Target, a bacterial PqqD family protein: MVAFADRVAVPSHVLVRVLDGESVFLNLETERYFGLDETGTRMWQLLTSLPSIDAVYQQLLAEYEVDADLLRMNLEDLLQRLVTNGLLHVTPNNSGTPPAV

Starting nanobody, numbered sequentially: EVQLVESGGGLVQPGGSLRLSCAASGFTDSISNRIHWVRRAPGKGEELVARISFHTGSTYYADSVKGRFTISADISKNTAYLQMNSLRVEDTAVYYCARPNMLYVYDPGGIAYEHWGQGTLVTVSS

Structure prediction before any mutation:
Amino acid sequence: MVAFADRVAVPSHVLVRVLDGESVFLNLETERYFGLDETGTRMWQLLTSLPSIDAVYQQLLAEYEVDADLLRMNLEDLLQRLVTNGLLHVTPNNSGTPPAV
Amino acid sequence: EVQLVESGGGLVQPGGSLRLSCAASGFTDSISNRIHWVRRAPGKGEELVARISFHTGSTYYADSVKGRFTISADISKNTAYLQMNSLRVEDTAVYYCARPNMLYVYDPGGIAYEHWGQGTLVTVSS
Repeated sequence: MVAFADRVAVPSHVLVRVLDGESVFLNLETERYFGLDETGTRMWQLLTSLPSIDAVYQQLLAEYEVDADLLRMNLEDLLQRLVTNGLLHVTPNNSGTPPAV
Repeated sequence: EVQLVESGGGLVQPGGSLRLSCAASGFTDSISNRIHWVRRAPGKGEELVARISFHTGSTYYADSVKGRFTISADISKNTAYLQMNSLRVEDTAVYYCARPNMLYVYDPGGIAYEHWGQGTLVTVSS
């Protein structure tokens, strides 16, 4: 559902704490708590530090010995869940204006 | 699809031991392979008892069971085990295994899981 050329941003109403390689999220607008396991936490850290989702995917391929399609599916699923729960926004790196290309 | 089947429950006296098994299938569809053991006692809410990562071997135990329960996994059998020693009457509950999503949601009663087993009853009484 998201373009890998895009990037993500953390909403100001989301608090994140990383503990022992896992993470806990609080969405202050909905007052709901979420957790990410170790793998999800690494994906989150890369998503919030690298310039595009594609860069995150390529870095994860280098870090994990895993089938590329499985990694892509799991990254896409996590992104969709994070956006749906208000924990991330997808931000176009190129205002989504393909006519310029 | 993920399927989870618990077994090994039963009636045991205080101080006794039981070993629960959680046979899992469908784990090959996720890079995050974790199993949580959760219990529900009569009149009480849901409690996360223990969890294990098949990939890292990382474990967690609730304070109420630390030192008495041991979680383990046999990757070749896609099975997680909960060894329960020094059992007490308050350990009486239905024990479930569950597989969390990479992102898990906390509800007031605990973690909301997408995949649950049917549960196995453990009764500790003299």

All structures here are computed, so every effect on binding is a prediction rather than a measurement.

## Round 1

Binder T28 in CDR1 grazes target L70, and N101 in CDR3 rests against target R81. Would T28H/N101L be expected to raise or lower binding?

Result: Lower it, most likely. Both new residues keep the old contacts, and binder S30 gains a hydrogen bond to target N74, so the contacts do not explain the drop. The starting sequence remains the working design.

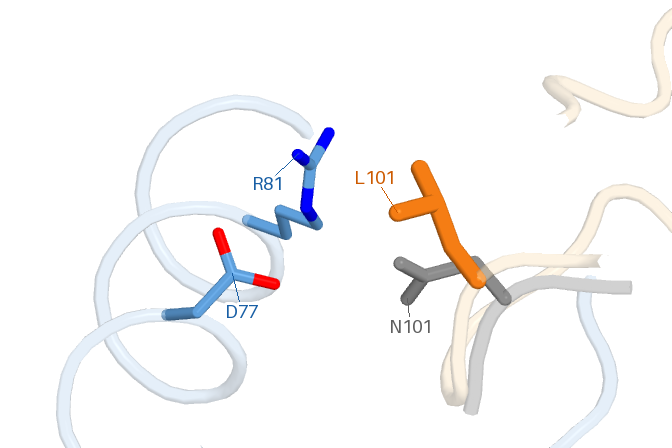
N101L beside target D77 and R81, with the old side chain gray, the new one orange and target residues blue. Dashes in these pictures mark polar contacts in a single prediction; the discussion ignores those that don't recur across predictions.

## Round 2

Binder Y106 in CDR3 pairs its backbone with target Y33 and lies against Y33 and F34. T28 grazes the target, and S53 in CDR2 has no steady contact. In what direction, if any, would T28P/S53N/Y106I move predicted binding?

Result: Upward, and this becomes the working design. I106 keeps the tyrosine's contacts and adds target G35, while P28 and N53 make no lasting contact. Binder D107 loses its salt bridge to target R32. Isoleucine favors strands and may suit this pairing, but its contribution is not isolated.

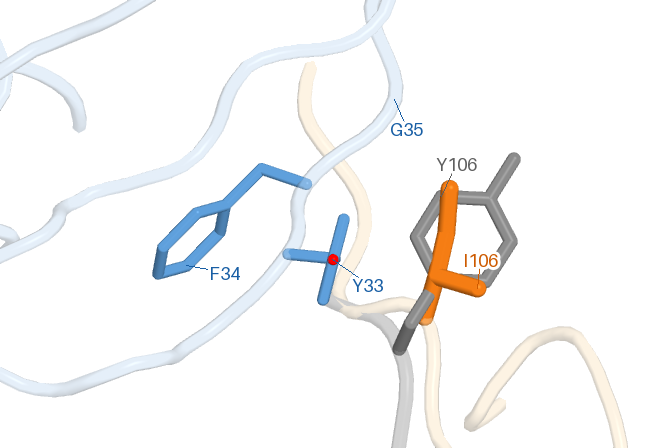
Y106I beside target Y33, F34 and G35.

## Round 3

Binder S32 in CDR1 hydrogen-bonds to target D37. In CDR3, N101 brushes target R81 and V105 rests on target F34. In the model, does S32R/N101D/V105F tighten or loosen the complex?

Result: It loosens the complex. D101 forms a salt bridge with target R81 and F105 reaches target R32, but the new arginine finds no steady partner and binder E114 loses its bridge to R81. The aspartate may merely trade one ion pair for another.

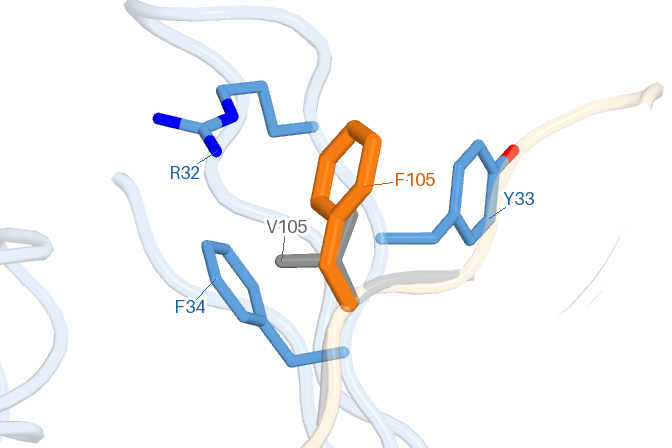
V105F beside target R32, Y33 and F34.

## Round 4

Binder Y104 in CDR3 covers target G35 and L36, hydrogen-bonding to E22 and the G35 backbone. Binder D29 skims target L70 and N74, and N101 skims target R81. Does D29T/N101Y/Y104M reduce the binder's predicted hold?

Result: Yes, greatly. Y101 leans on target R81, but T29 loses contact and M104 keeps only the backbone bond. Binder M102 also loses its backbone bond to target D37, suggesting that the ring at 104 helps seat the loop.

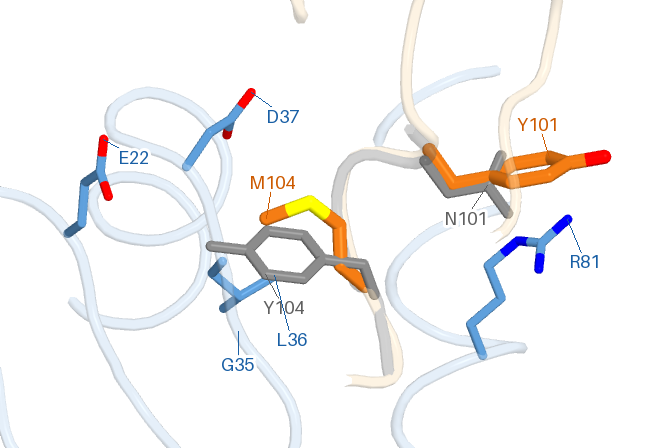
Y104M and N101Y with target E22, G35, L36, D37 and R81.

## Round 5

Binder I31 in CDR1 nestles among target T39, M43, V66, L70 and N74. Binder M102 in CDR3 meets target D37, T39, G40, M43 and L78, while I106 lines the target's Y33 strand. Is I31K/M102I/I106R predicted to be the better binder?

Result: No, it is predicted to be far worse, with no reliable binding pose. Charges at two packing sites and branching at 102 could each spoil the fit.

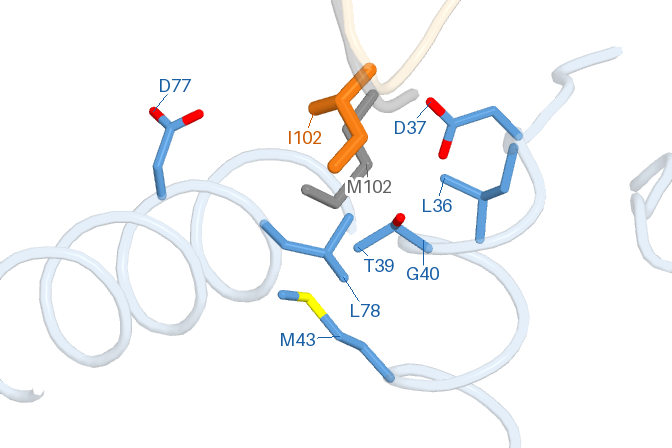
M102I with target L36, D37, T39, G40, M43, D77 and L78.

## Round 6

Binder Y104 and V105 together cover target F34, G35 and L36. Relative to the working design, would Y104K/V105L be expected to raise or lower binding?

Result: Lower it sharply. The model cannot place the binder with confidence. A flexible, charged lysine is probably a poor substitute for a ring lying across this strand, though the leucine may contribute.

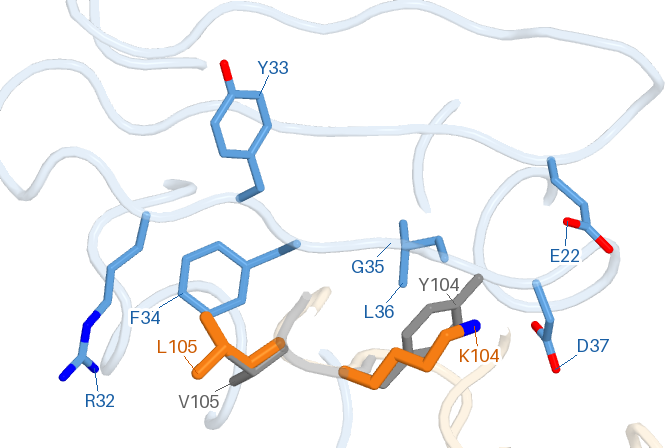
Y104K and V105L with target E22 and R32 through D37.

## Round 7

Binder R51 in CDR2 forms a salt bridge with target E22. L103 in CDR3 fills a pocket of target F34, L36, R81, L82 and L87. Which way, if any, would R51P/L103Q move computed binding?

Result: Steeply downward, and no convincing pose emerges. Glutamine brings a polar amide to a largely oily pocket, while proline removes a charge and may distort the binder's strand. Either could be responsible.

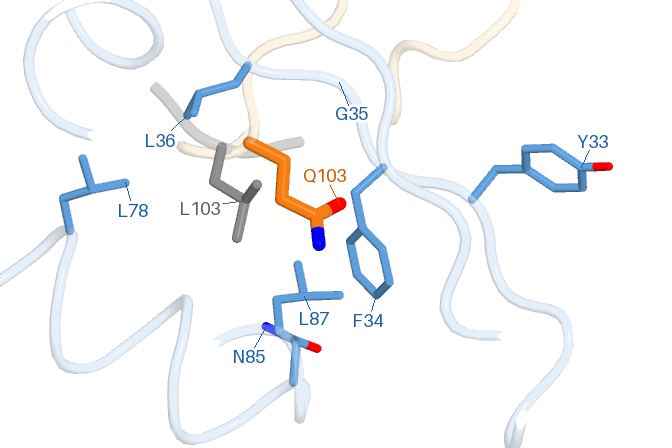
L103Q laid onto the earlier design's pose, with target F34, L36, L78, N85 and L87.

## Round 8

In CDR3, P100 has no steady target contact, and V105 touches target F34. Does P100A/V105E tighten or loosen the modelled complex?

Result: It tightens the complex, and both mutations join the working design. E105 keeps the F34 contact and adds a salt bridge to target R32, while binder R34 gains one to target E38. Charge pairing is a plausible reason, although removing the proline may also let the loop settle.

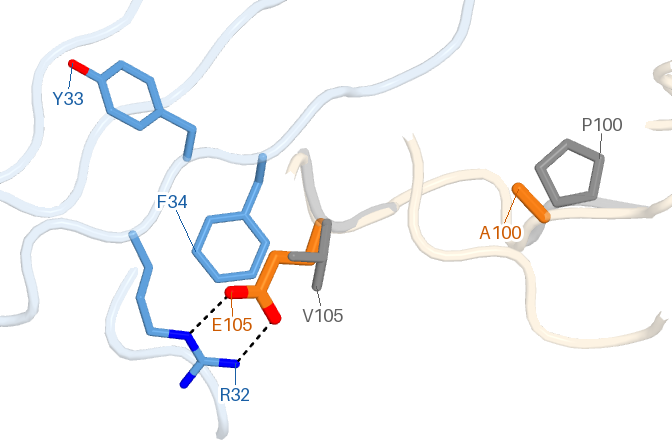
V105E and P100A with target R32, Y33 and F34.

## Round 9

Binder N101 now hydrogen-bonds to target D77 and touches R81, while Y104 still covers target G35 and L36. Does N101D/Y104L weaken the predicted hold?

Result: Yes, by a wide margin. D101 gains a salt bridge to target R81, but L104 retains only its backbone bond, and binder L103 loses target L87. Leucine seems unable to reproduce the ring's flat packing.

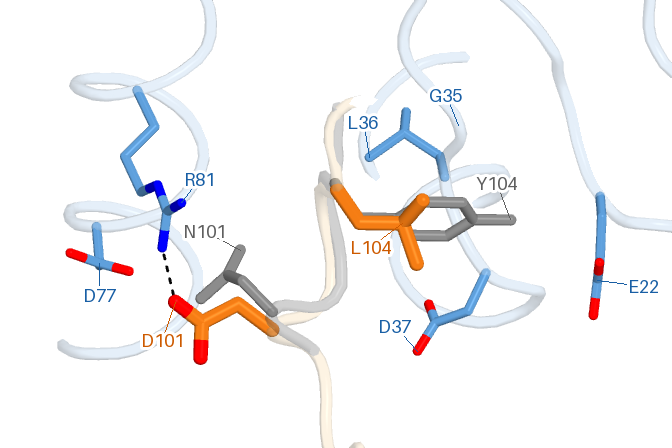
Y104L and N101D with target E22, G35, L36, D37, D77 and R81.

## Round 10

Binder R34 in CDR1 pairs with target E22 and E38 and touches D37. Y104 covers target G35 and L36, and E105 pairs with target R32. Is R34K/Y104W/E105D predicted to bind better?

Result: No, much worse. W104 keeps the packing and adds target D37, and D105 keeps its salt bridge. However, K34 loses both bridges, and binder E114 loses its own to target R81. The lost ion pairs may be the cause, though tryptophan's bulk cannot be excluded.

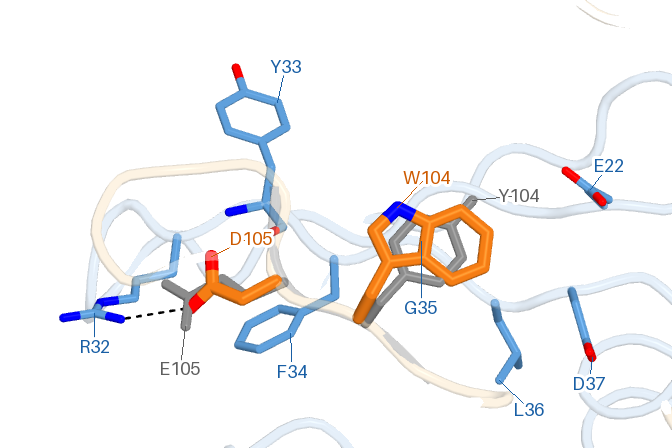
Y104W and E105D with target E22 and R32 through D37.

## Round 11

Binder S30 in CDR1 grazes target L70 and N74, N101 meets target D77 and R81, and L103 occupies the hydrophobic pocket. Would S30D/N101D/L103N be expected to raise or lower binding?

Result: Lower it greatly, leaving no dependable pose. As in round 7, a polar amide replaces the pocket leucine, which points toward position 103 without isolating it.

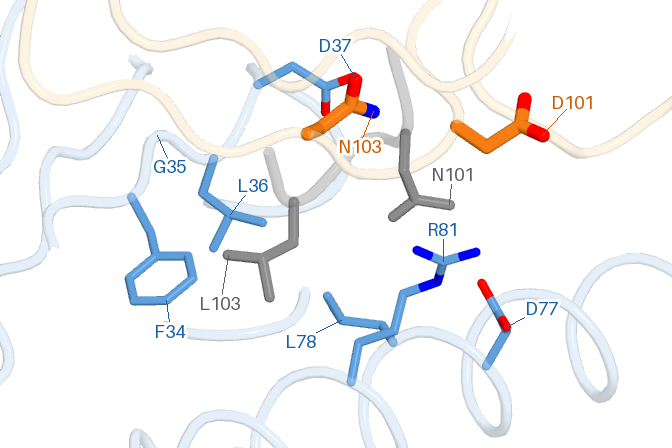
L103N and N101D laid onto the earlier design's pose, with target F34, L36, D77, L78 and R81.

## Round 12

Binder T56 in CDR2 brushes target E38, while N33 in CDR1 and A112 in CDR3 lack steady target contacts. In what direction, if any, would N33F/T56S/A112V move predicted binding?

Result: Upward, so all three enter the working design. None of the new residues touches the target steadily. Elsewhere, binder S30 bonds to target N74 and M102 regains packing on target D37 and T39, though binder R34 loses target E38. Any benefit is presumably indirect, perhaps through loop shape.

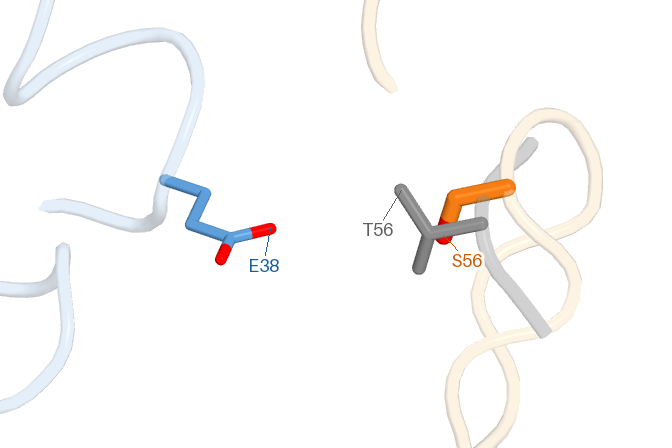
T56S beside target E38.

## Round 13

Binder D29 in CDR1 now rests on target L70, and N101 on target R81. In the model, does D29P/N101T tighten or loosen the complex?

Result: Neither; it fares about the same, and the working design stands. Both replacements preserve those contacts, and binder R34 and N53 gain bonds to target E38. The original side chains appear dispensable here.

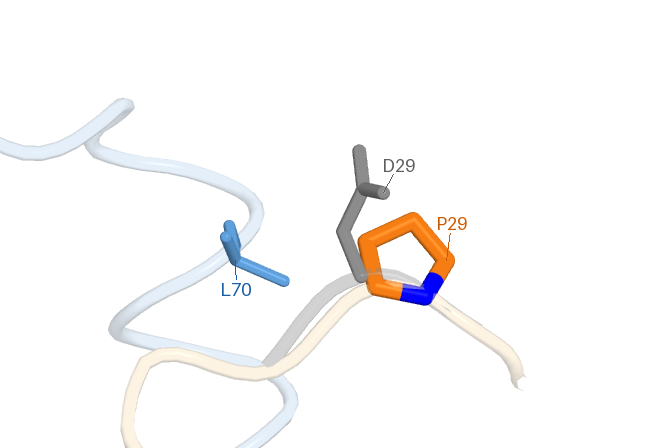
D29P beside target L70.

## Round 14

Binder N101 touches target R81, L103 spans the pocket from target F34 to L87, and Y104 covers target G35 and L36. Does N101Q/L103V/Y104T reduce the computed hold?

Result: Yes, the hold is reduced. Q101 hydrogen-bonds to target R81. V103 gains target L78 but loses F34 and L87, and T104 keeps only its backbone bond. The smaller side chains probably leave the site underfilled.

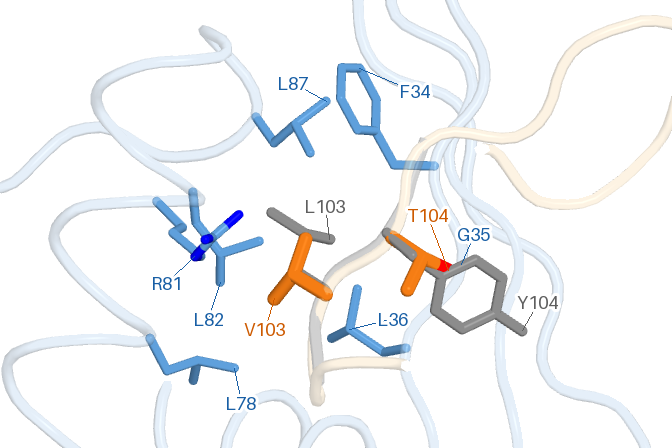
L103V and Y104T with target F34, G35, L36, L78, R81, L82 and L87.

## Round 15

Binder S32 bonds to target D37 and touches T39, while Y104 and I106 line target Y33 through L36. Is S32E/Y104T/I106V predicted to be the better binder?

Result: No, it is predicted to be worse. E32 bonds to target T39 but puts a negative charge beside D37, and T104 and V106 keep only their backbone bonds. Binder R34 swaps its salt bridge from target E22 to D37. Repulsion and lost packing may both contribute.

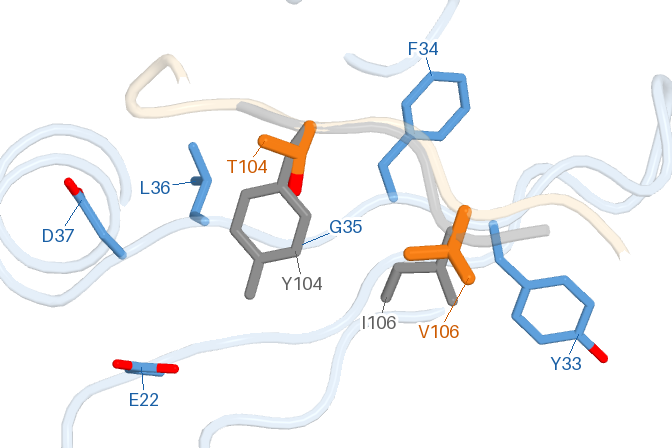
Y104T and I106V with target E22 and Y33 through D37.

## Round 16

Binder S32 bonds to target D37, N101 touches target R81, and E105 pairs with target R32. Would S32N/N101E/E105W be expected to raise or lower binding?

Result: Lower it substantially. N32 bonds to target T39 instead, E101 only skims target D37 and R81, and W105 lies on target R32 and F34 without a salt bridge. Aromatic bulk apparently does not make up for the lost polar partners.

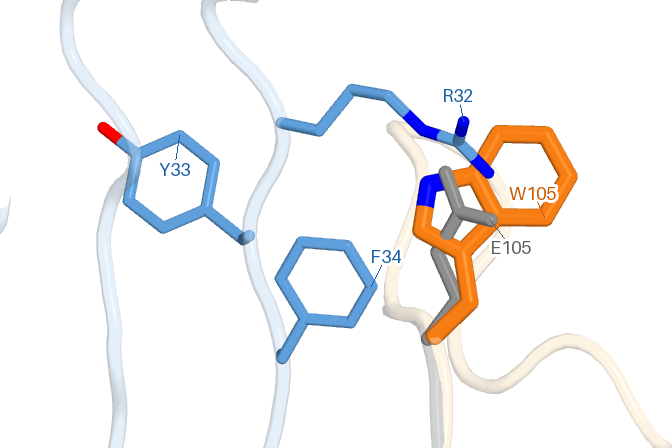
E105W beside target R32, Y33 and F34.

## What the target wants

The best design comes from round 12, carries T28P/N33F/S53N/T56S/P100A/V105E/Y106I/A112V, and is predicted to bind far better than the start.

Final sequence: EVQLVESGGGLVQPGGSLRLSCAASGFPDSISFRIHWVRRAPGKGEELVARINFHSGSTYYADSVKGRFTISADISKNTAYLQMNSLRVEDTAVYYCARANMLYEIDPGGIVYEHWGQGTLVTVSS

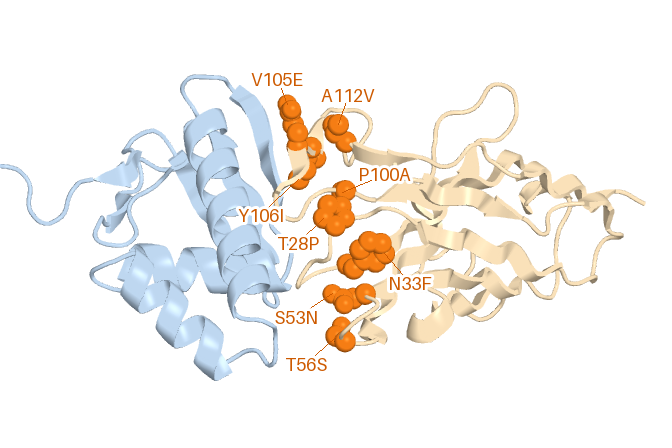
The final complex, with the target pale blue, the binder pale orange and side chains that differ from the start as orange spheres.

The predictions favor a CDR3 whose backbone pairs with target Y33, G35 and D37. Along it, they favor methionine at 102 reaching target L78, leucine at 103 filling the hydrophobic pocket, tyrosine at 104 covering the strand, glutamate at 105 facing target R32, and isoleucine at 106. In CDR1, they favor hydrophobic I31 against the target's helices, small polar S32 beside target D37, and R34 paired with target E22. Binder E114 supplies a further salt bridge to target R81.

Because mutations came in groups, these individual preferences are inferences. The predictions argue against polar or smaller residues at 103, replacing Y104, charge at 31, larger residues at 32, lysine at 34, and aromatic bulk at 105.